Tuning a minibinder against a bacterial VCBS repeat protein

The target is a bacterial VCBS repeat-containing protein, possibly just one domain of it: MVRKALLTIAAAVLALSLTGPTPDAQYPAPAPDFQLRTFFSVRSARPDDTVPDVWREQFEKDDGSPLKSVPVDLDGDGKDEKFVLCGVPAASGAYQWLVYDPARNIARGIVAGAIIFVGRETDGGLPRLETYWKQGGDMSIVYRYAYAKGRYARNGTRALTLWEASEYFRAKPPLDLERELAEIR

The starting binder is a helical miniprotein of 69 residues: MTKSERIAAELRELVRSYIRSGRSDRPAFIRKAQFYLEQAKDLPPEKQAELLQEFFDAFFDAVVERLRQ

Modelled complex:
């Protein structure tokens, strides 16, 4: 048996995977204010052996397995940035992604989510992000990020019940959530 | 300092030390990170989410700092 890499971030996230937001909170359904450009998920990630060692060594044991990534042209310059999958959740689906620009050799932060929505609106030429992951029980988390001060900064968090999540995804392009998440577990 | 601020500070220093050491003792790092994150479980859910992102940010910052020279 090949020894599996121990993911430091994923192990620490396990301690939080059982938190239960208050499901009875009364708040409006999420507004459809995010102007979607494209999206991808953990299902989109493919092996990528070009991730710099300084970042690769932070996330896996050096057992020869490549990290996975999704190429996305974030700033529209025709050269893809990469979302490098750097964490695997134990229970919650809160995968961690390094946002990396290989053309400039710049890392732009770590964002969390099983599904990443890339927006049309930008700050400093970089699009806003909205992410989605299941926290556990009937609760899901939506994060929002904007680029600021050299990295993506989370500037919004929303907990959704199962019913609120179903309304949220009907307002997005058709998305088979079960299929998008199934191959990674 | 609030409890959440104390936990965030401990996690940031823990991550910074671990990365500066070249990840010299990953099992100990994981145990200590889990110890601090377990203390967060009695905080409001919003504060727990904030601490998770603080942990990711601390990791990112420590790696970037190591790369500067």
């Amino acid at each position: 048996m090949v020894r599996k890499a121990l993911l430091t971030i994923a192990a620490a996230v396990l301690a939080l995977s059982l938190t239960g937001p208050t499901p009875d909170a009364q708040y409006p359904a999420p507004a459809p204010d995010f102007q979607l450009r494209t999206f991808f998920s953990v299902r989109s990630a493919r092996p990528d052996d070009t991730v710099p060692d300084v970042w690769r060594e932070q996330f896996e044991k050096d057992d020869g397995s490549p990290l996975k990534s999704v190429p996305v042209d974030l700033d529209g310059d025709g050269k893809d940035e990469k979302f490098v999958l750097c964490g695997v959740p134990a229970a919650s689906g809160a995968y961690q992604w390094l946002v990396y620009d290989p053309a400039r050799n710049i890392a732009r932060g770590i964002v969390a989510g099983a599904i990443i929505f890339v927006g049309r609106e930008t700050d400093g030429g970089l699009p806003r992000l909205e992410t989605y992951w299941k926290q556990g029980g009937d609760m899901s988390i939506v994060y929002r990020y904007a680029y600021a001060k050299g990295r993506y900064a989370r500037n919004g968090t929303r907990a959704l019940t199962l019913w609120e999540a179903s309304e949220y995804f009907r307002a997005k392009p058709p998305l088979d959530l079960e299929r998008e998440l199934a191959e990674i577990r | 300092m609030t409890k959440s601020e104390r936990i965030a500070a401990e996690l940031r220093e823990l991550v910074r030390s671990y990365i500066r050491s070249g990840r010299s003792d990953r099992p100990a790092f994981i145990r200590k990170a889990q110890f601090y994150l377990e203390q967060a479980k009695d905080l409001p859910p919003e504060k727990q989410a904030e601490l998770l992102q603080e942990f990711f940010d601390a990791f990112f910052d420590a790696v970037v700092e190591r790369l500067r020279q």

In the starting model, the binder's third helix lies across target strands bearing Ile110, Tyr143, Tyr145 and Arg151, and reaches a helical patch around the target's Trp55 and Gln58. Its second helix rests against the target's hydrophobic N-terminal stretch. All structures and binding effects here are predicted from computer models, and none is measured. Each mutant is built on the best design so far, called the reference, and compared with it.

The Asp61Ser mutant is predicted to bind the target worse than the starting design. The binder's Asp61 forms a salt bridge with the target's Arg151, and a short, neutral serine cannot supply that charge. The mutant has no reliable docked structure, so the lost charge pair is a plausible cause rather than an observed one.

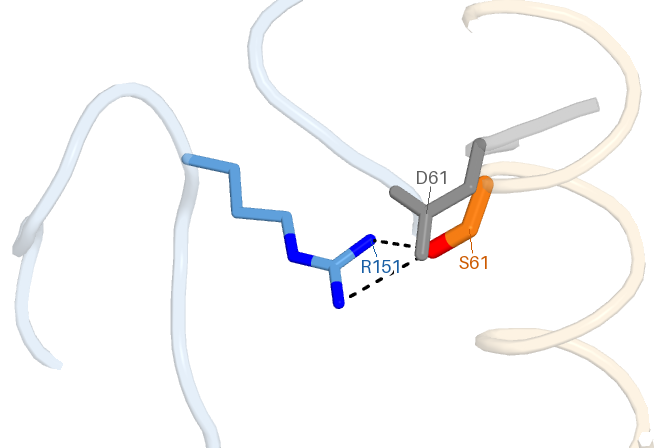
Asp61Ser beside the target's Arg151, with the old side chain in gray, the new one in orange and target residues in blue. Here and below, any dashes link polar atoms that lie close in one sampled model; the text goes by what most predictions agree on, which may be fewer bonds.

In silico, Phe60Asn should lower affinity sharply. The binder's Phe60 nestles among the target's Trp55, Leu98, Arg151 and the strand from Ala107 to Ile110. Asparagine is smaller and polar, a poor replacement for a ring that buries so much surface. The model cannot place this mutant with confidence, which suggests that Phe60 is an anchor.

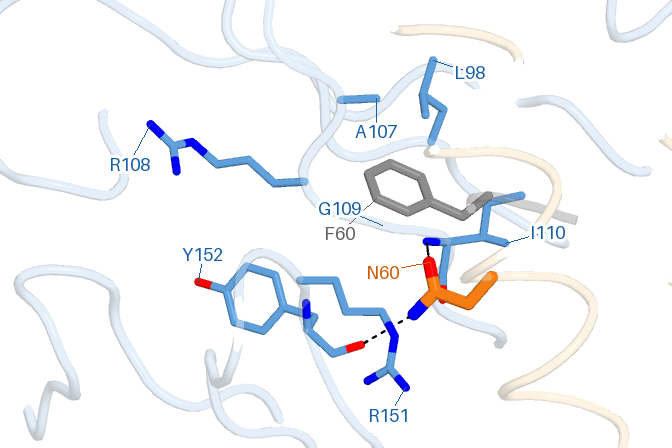
Phe60Asn with the target's Leu98, Ala107 to Ile110, Arg151 and Tyr152.

According to the prediction, Tyr18Met/Phe29Tyr/Leu37Ala/Glu50Ala binds worse than the reference. Before the change, the binder's Phe29, Leu37 and Glu50 touch the target's Thr8, Ala12 and Arg154 respectively, while Tyr18 has no consistent partner. The alanines remove contact surface, but with simultaneous substitutions and no dependable pose, none can be singled out.

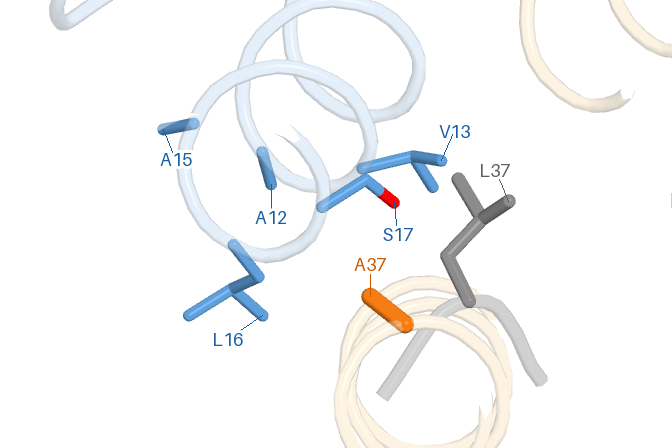
Leu37Ala with the target's Ala12, Val13, Ala15, Leu16 and Ser17.

With Phe59Leu in place, the binder is predicted to hold the target much more tightly. The old ring, on the third helix, touches the target's Gln58 and Phe59, and the leucine keeps only the latter. Elsewhere, the binder's Pro45 meets the target's Met139 and the binder's Glu50 gains a backbone hydrogen bond with the target's Tyr143, while contacts with Trp133 and Arg154 are among those lost. Leucine may let the helix settle differently, though the contacts do not explain so large a gain. This mutant becomes the reference.

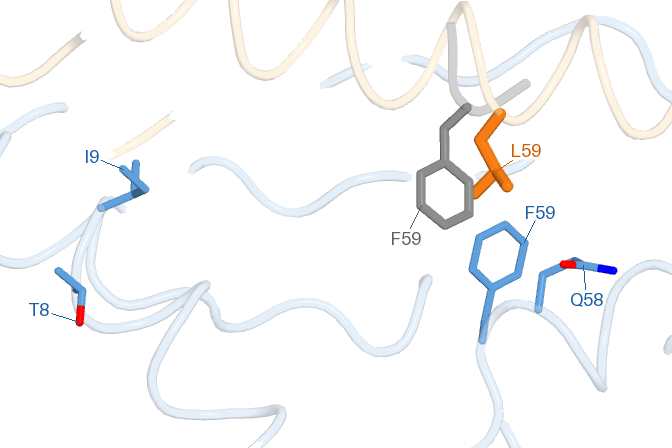
Phe59Leu with the target's Thr8, Ile9, Gln58 and Phe59.

The Gln53Glu/Leu59Gln/Val63Ala/Leu67Val mutant is expected to bind far worse. The binder's Gln53 hydrogen-bonds to the target's Tyr145 and the backbone of Ile110, whereas glutamate, which has no amide to donate a hydrogen bond, merely grazes the target's Gln96 and Arg154. The pose moves, and new hydrogen bonds from the binder's Gln59 to the target's Gln58 and from its Arg26 to the target's Glu60 backbone do not compensate. The smaller residues at 63 and 67 keep their partners. Losing Gln53 is a likely culprit, but it is not tested alone.

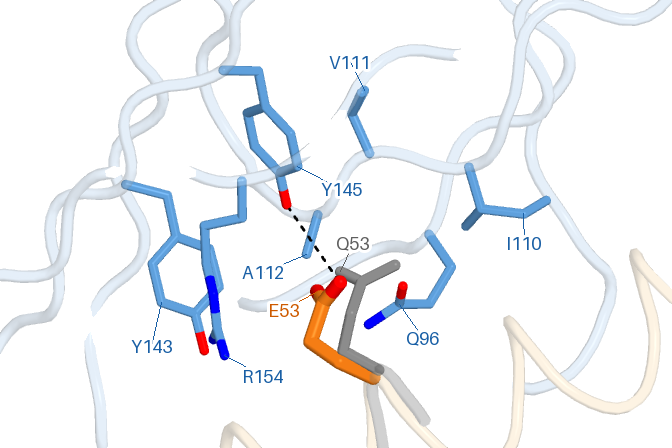
Gln53Glu with the target's Gln96, Ile110 to Ala112, Tyr143, Tyr145 and Arg154.

In the model, Pro45Thr should lower affinity. Near the start of the binder's third helix, proline lies against the target's Met139, while threonine meets Ala159 instead. The binder's Glu46 and Ala49 pick up contacts with the target's Thr157, Ala159 and Ile141, yet the mutant still loses ground. Proline's rigidity may help shape this end of the helix.

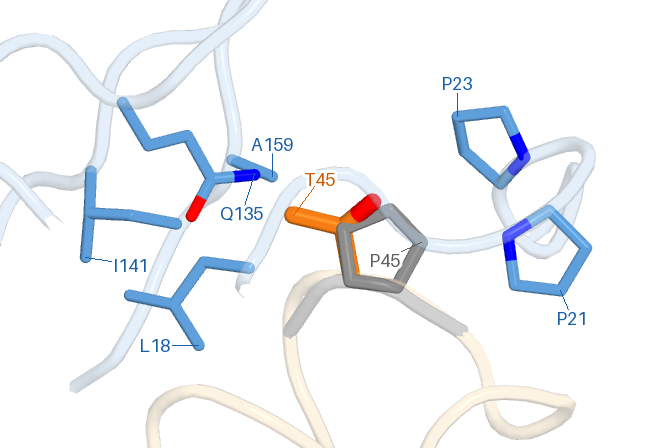
Pro45Thr, with the old binder overlaid on the new pose, near the target's Pro21, Pro23, Gln135, Ile141 and Ala159.

The prediction has Glu10Ala/Ile30Arg/Leu59His/Leu67Ile binding better than the reference. On the binder's second helix, Ile30 only brushes the target's Ala5, but Arg30 forms a salt bridge with Asp62 and touches Val88. The binder's His59 keeps the contact with the target's Phe59 and adds a hydrogen bond to Gln58. Its Ile67 reaches the target's Trp55 as well as Val54, and position 10 stays clear of the interface. The binder also repositions, bringing its Arg26 to the backbone of the target's Glu57 and Glu60. Arginines suit this acidic region, though credit belongs to the set, and the whole set is carried forward.

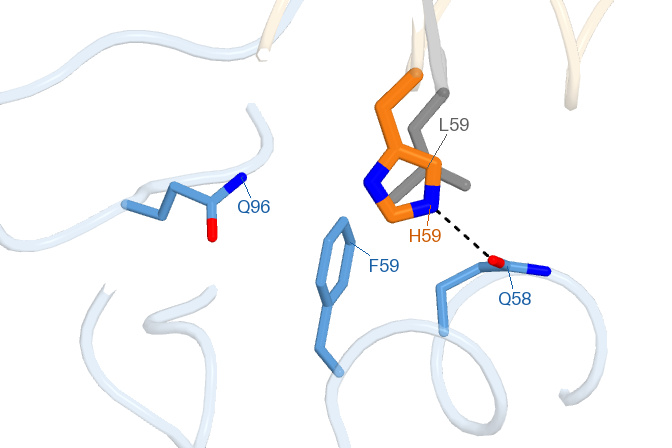
Leu59His with the target's Gln58, Phe59 and Gln96.

Given Pro45Ala/Leu52Phe/Phe56Val/Val64Thr, the binder is expected to bind much more loosely. All of these sit on the third helix. Ala45 keeps the target's Met139 but loses Ala159 and a backbone hydrogen bond with Gln135. Phe52 trades the target's Ser92 and Trp133 for Ala91 and Ala94. Val56 retains the target's Gln96 and Ile110 but no longer reaches Ala90 or Ala112, and polar Thr64 hardly meets Trp55. The fit seems to erode along the helix, with no substitution separable as the cause.

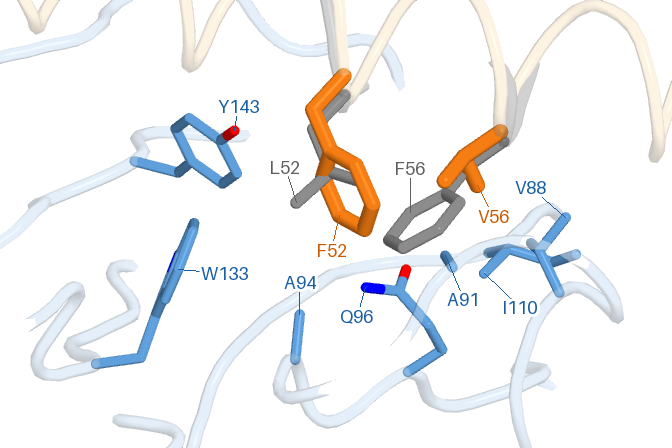
Leu52Phe and Phe56Val with the target's Val88, Ala91, Ala94, Gln96, Ile110, Trp133 and Tyr143.

The Leu52Ile mutant is predicted to bind worse. The binder's leucine touches the target's Ser92 and Trp133, while isoleucine meets Ala94 instead. The two are equally large and similarly hydrophobic, so shape is the likely issue: isoleucine branches closer to the backbone and presents its carbons differently.

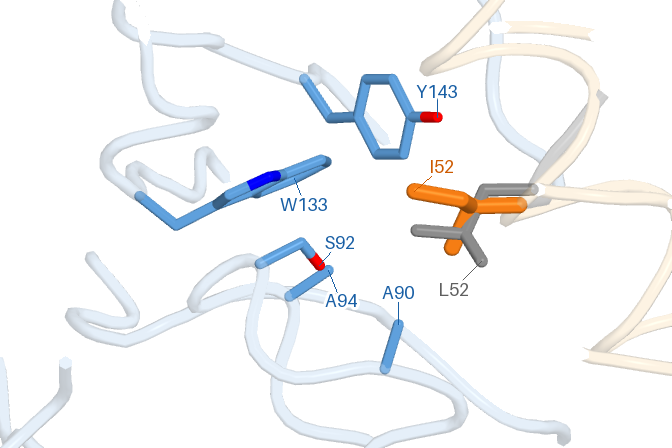
Leu52Ile with the target's Ala90, Ser92, Ala94, Trp133 and Tyr143.

In silico, Arg23Gly should raise affinity. Arg23, in the loop between the binder's first two helices, makes a salt bridge and a hydrogen bond with the target's Glu57, and glycine gives these up. However, the binder's Arg30 gains hydrogen bonds to the backbone of the target's Gln58 and Glu60, as the binder's Arg26 loses its own to Glu60. The binder's Leu37 also meets the target's Ala91. A more flexible loop may let the second helix seat better, outweighing the lost salt bridge. This mutant is the new reference.

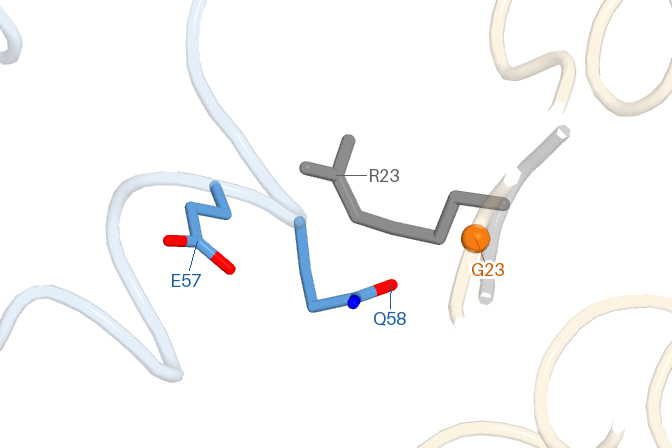
Arg23Gly with the target's Glu57 and Gln58.

According to the prediction, Arg30Glu binds far worse than the reference. The binder's arginine pairs with the target's Asp62 and donates hydrogen bonds to the backbone of Gln58 and Glu60. Glutamate can do neither and is probably repelled by this acidic loop. It ends up skimming the target's Ala5 and Ile9, as the binder slides toward the N-terminal stretch and its Arg26 lets go of the target's Glu57 and Glu60.

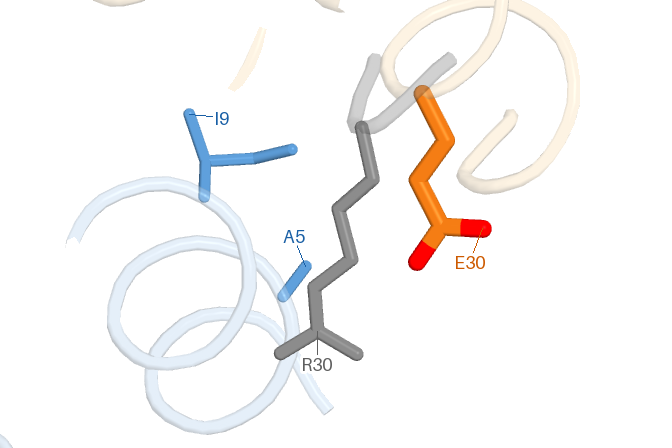
Arg30Glu, with the old binder overlaid on the new pose, near the target's Ala5 and Ile9.

Carrying Val63Asp, the binder is predicted to bind much more weakly. The binder's Val63 sits against the target's Trp55 and Gln58, and the mutant yields no trustworthy pose. Covering a charged carboxylate with a tryptophan ring would strip away its water with little in return, a likely reason for the drop.

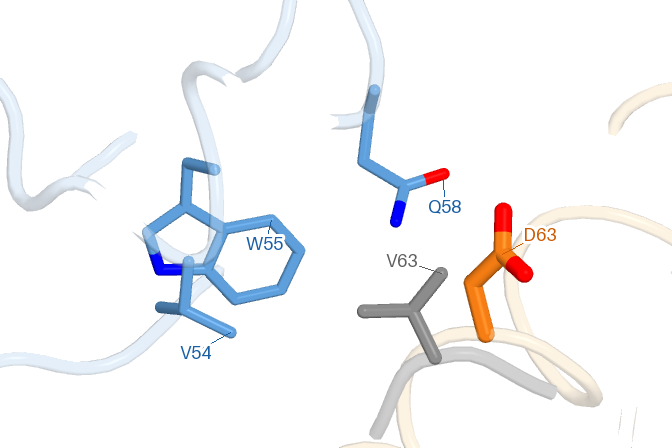
Val63Asp with the target's Val54, Trp55 and Gln58.

The Pro27Asn mutant is expected to bind about as well as the reference. Pro27, early in the binder's second helix, leans on the target's Asp62. Asparagine makes only a glancing contact there, and the backbone hydrogen bond between the binder's Glu50 and the target's Tyr143 disappears. Neither seems to matter much, and the reference keeps its proline.

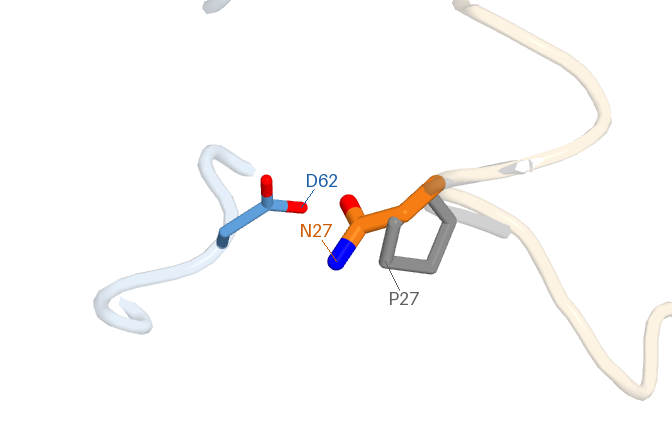
Pro27Asn with the target's Asp62.

In the model, Phe56Tyr should lower affinity. The binder's Phe56 covers the target's Gln96, Ile110, Val111 and Ala112, and tyrosine keeps all but Val111. The binder's Lys41 and Gln48 gain hydrogen bonds to the target's Ala91 and Gln135 respectively, while its Pro45 loses one to Gln135. The added hydroxyl finds no hydrogen-bond partner on the target and may fit poorly in this largely nonpolar spot.

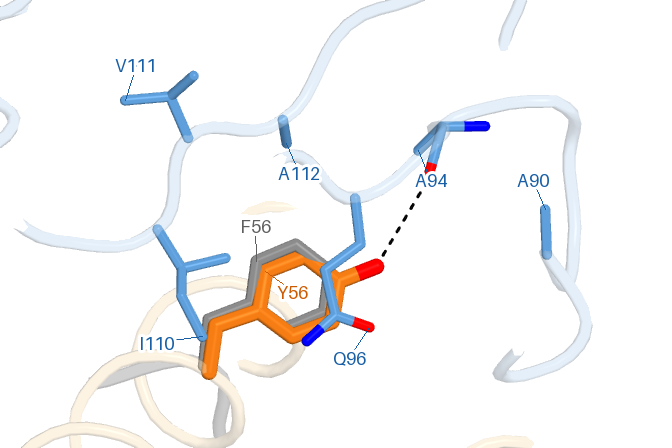
Phe56Tyr with the target's Ala90, Ala94, Gln96 and Ile110 to Ala112.

By the prediction, His59Tyr binds about the same as the reference. The binder's histidine hydrogen-bonds to the target's Gln58, while tyrosine bonds to that residue's backbone and extends to Val88 and Pro89. The binder's Arg26 makes new contacts but loses its salt bridge with the target's Glu60, and the binder's Arg30 loses its bond to Gln58. Gains and losses appear to cancel, and histidine stays.

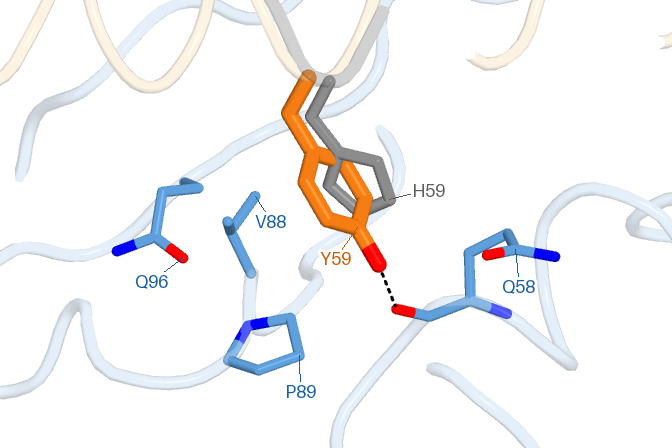
His59Tyr with the target's Gln58, Val88, Pro89 and Gln96.

The best design is therefore Glu10Ala/Arg23Gly/Ile30Arg/Phe59His/Leu67Ile, which has a confidently modelled interface and is predicted to bind far better than the starting design: MTKSERIAAALRELVRSYIRSGGSDRPAFRRKAQFYLEQAKDLPPEKQAELLQEFFDAHFDAVVERIRQ

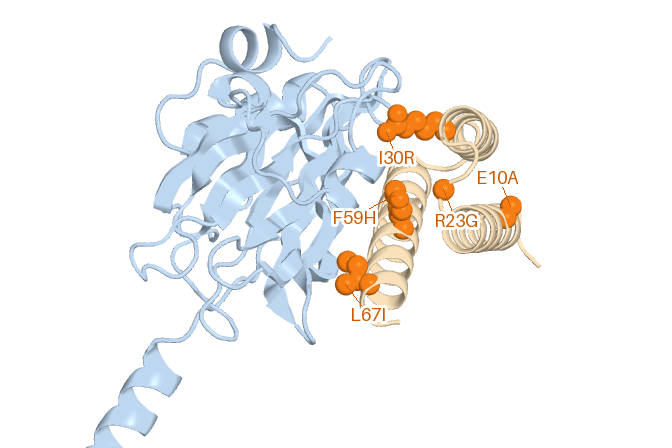
The final complex, with the target in pale blue, the binder in pale orange and the side chains that differ from the start as orange spheres.

For this target, the predictions favor a binder whose third helix presents a well-fitted nonpolar face: Phe60 between the target's Trp55 and Ile110, Phe56 over Ile110 to Ala112, leucine at 52, and hydrophobic residues at 63, 64 and 67 against the target's Val54 and Trp55. Around that face, they favor Pro45, an acidic residue at 61 for the target's Arg151 and, on less direct evidence, Gln53 for its hydrogen bonds. On the second helix, the binder's Arg30 and Arg26 complement the target's acidic loop at Glu60 and Asp62, with glycine preferred to arginine at binder position 23.

Binder position 27 tolerates asparagine, and at 59 leucine is predicted to beat phenylalanine, while histidine and tyrosine fare alike in the later design. The predictions argue against negative charge at 30 or 63, a small polar residue at 60, the loss of charge at 61, and even the modest swaps to isoleucine at 52 or tyrosine at 56.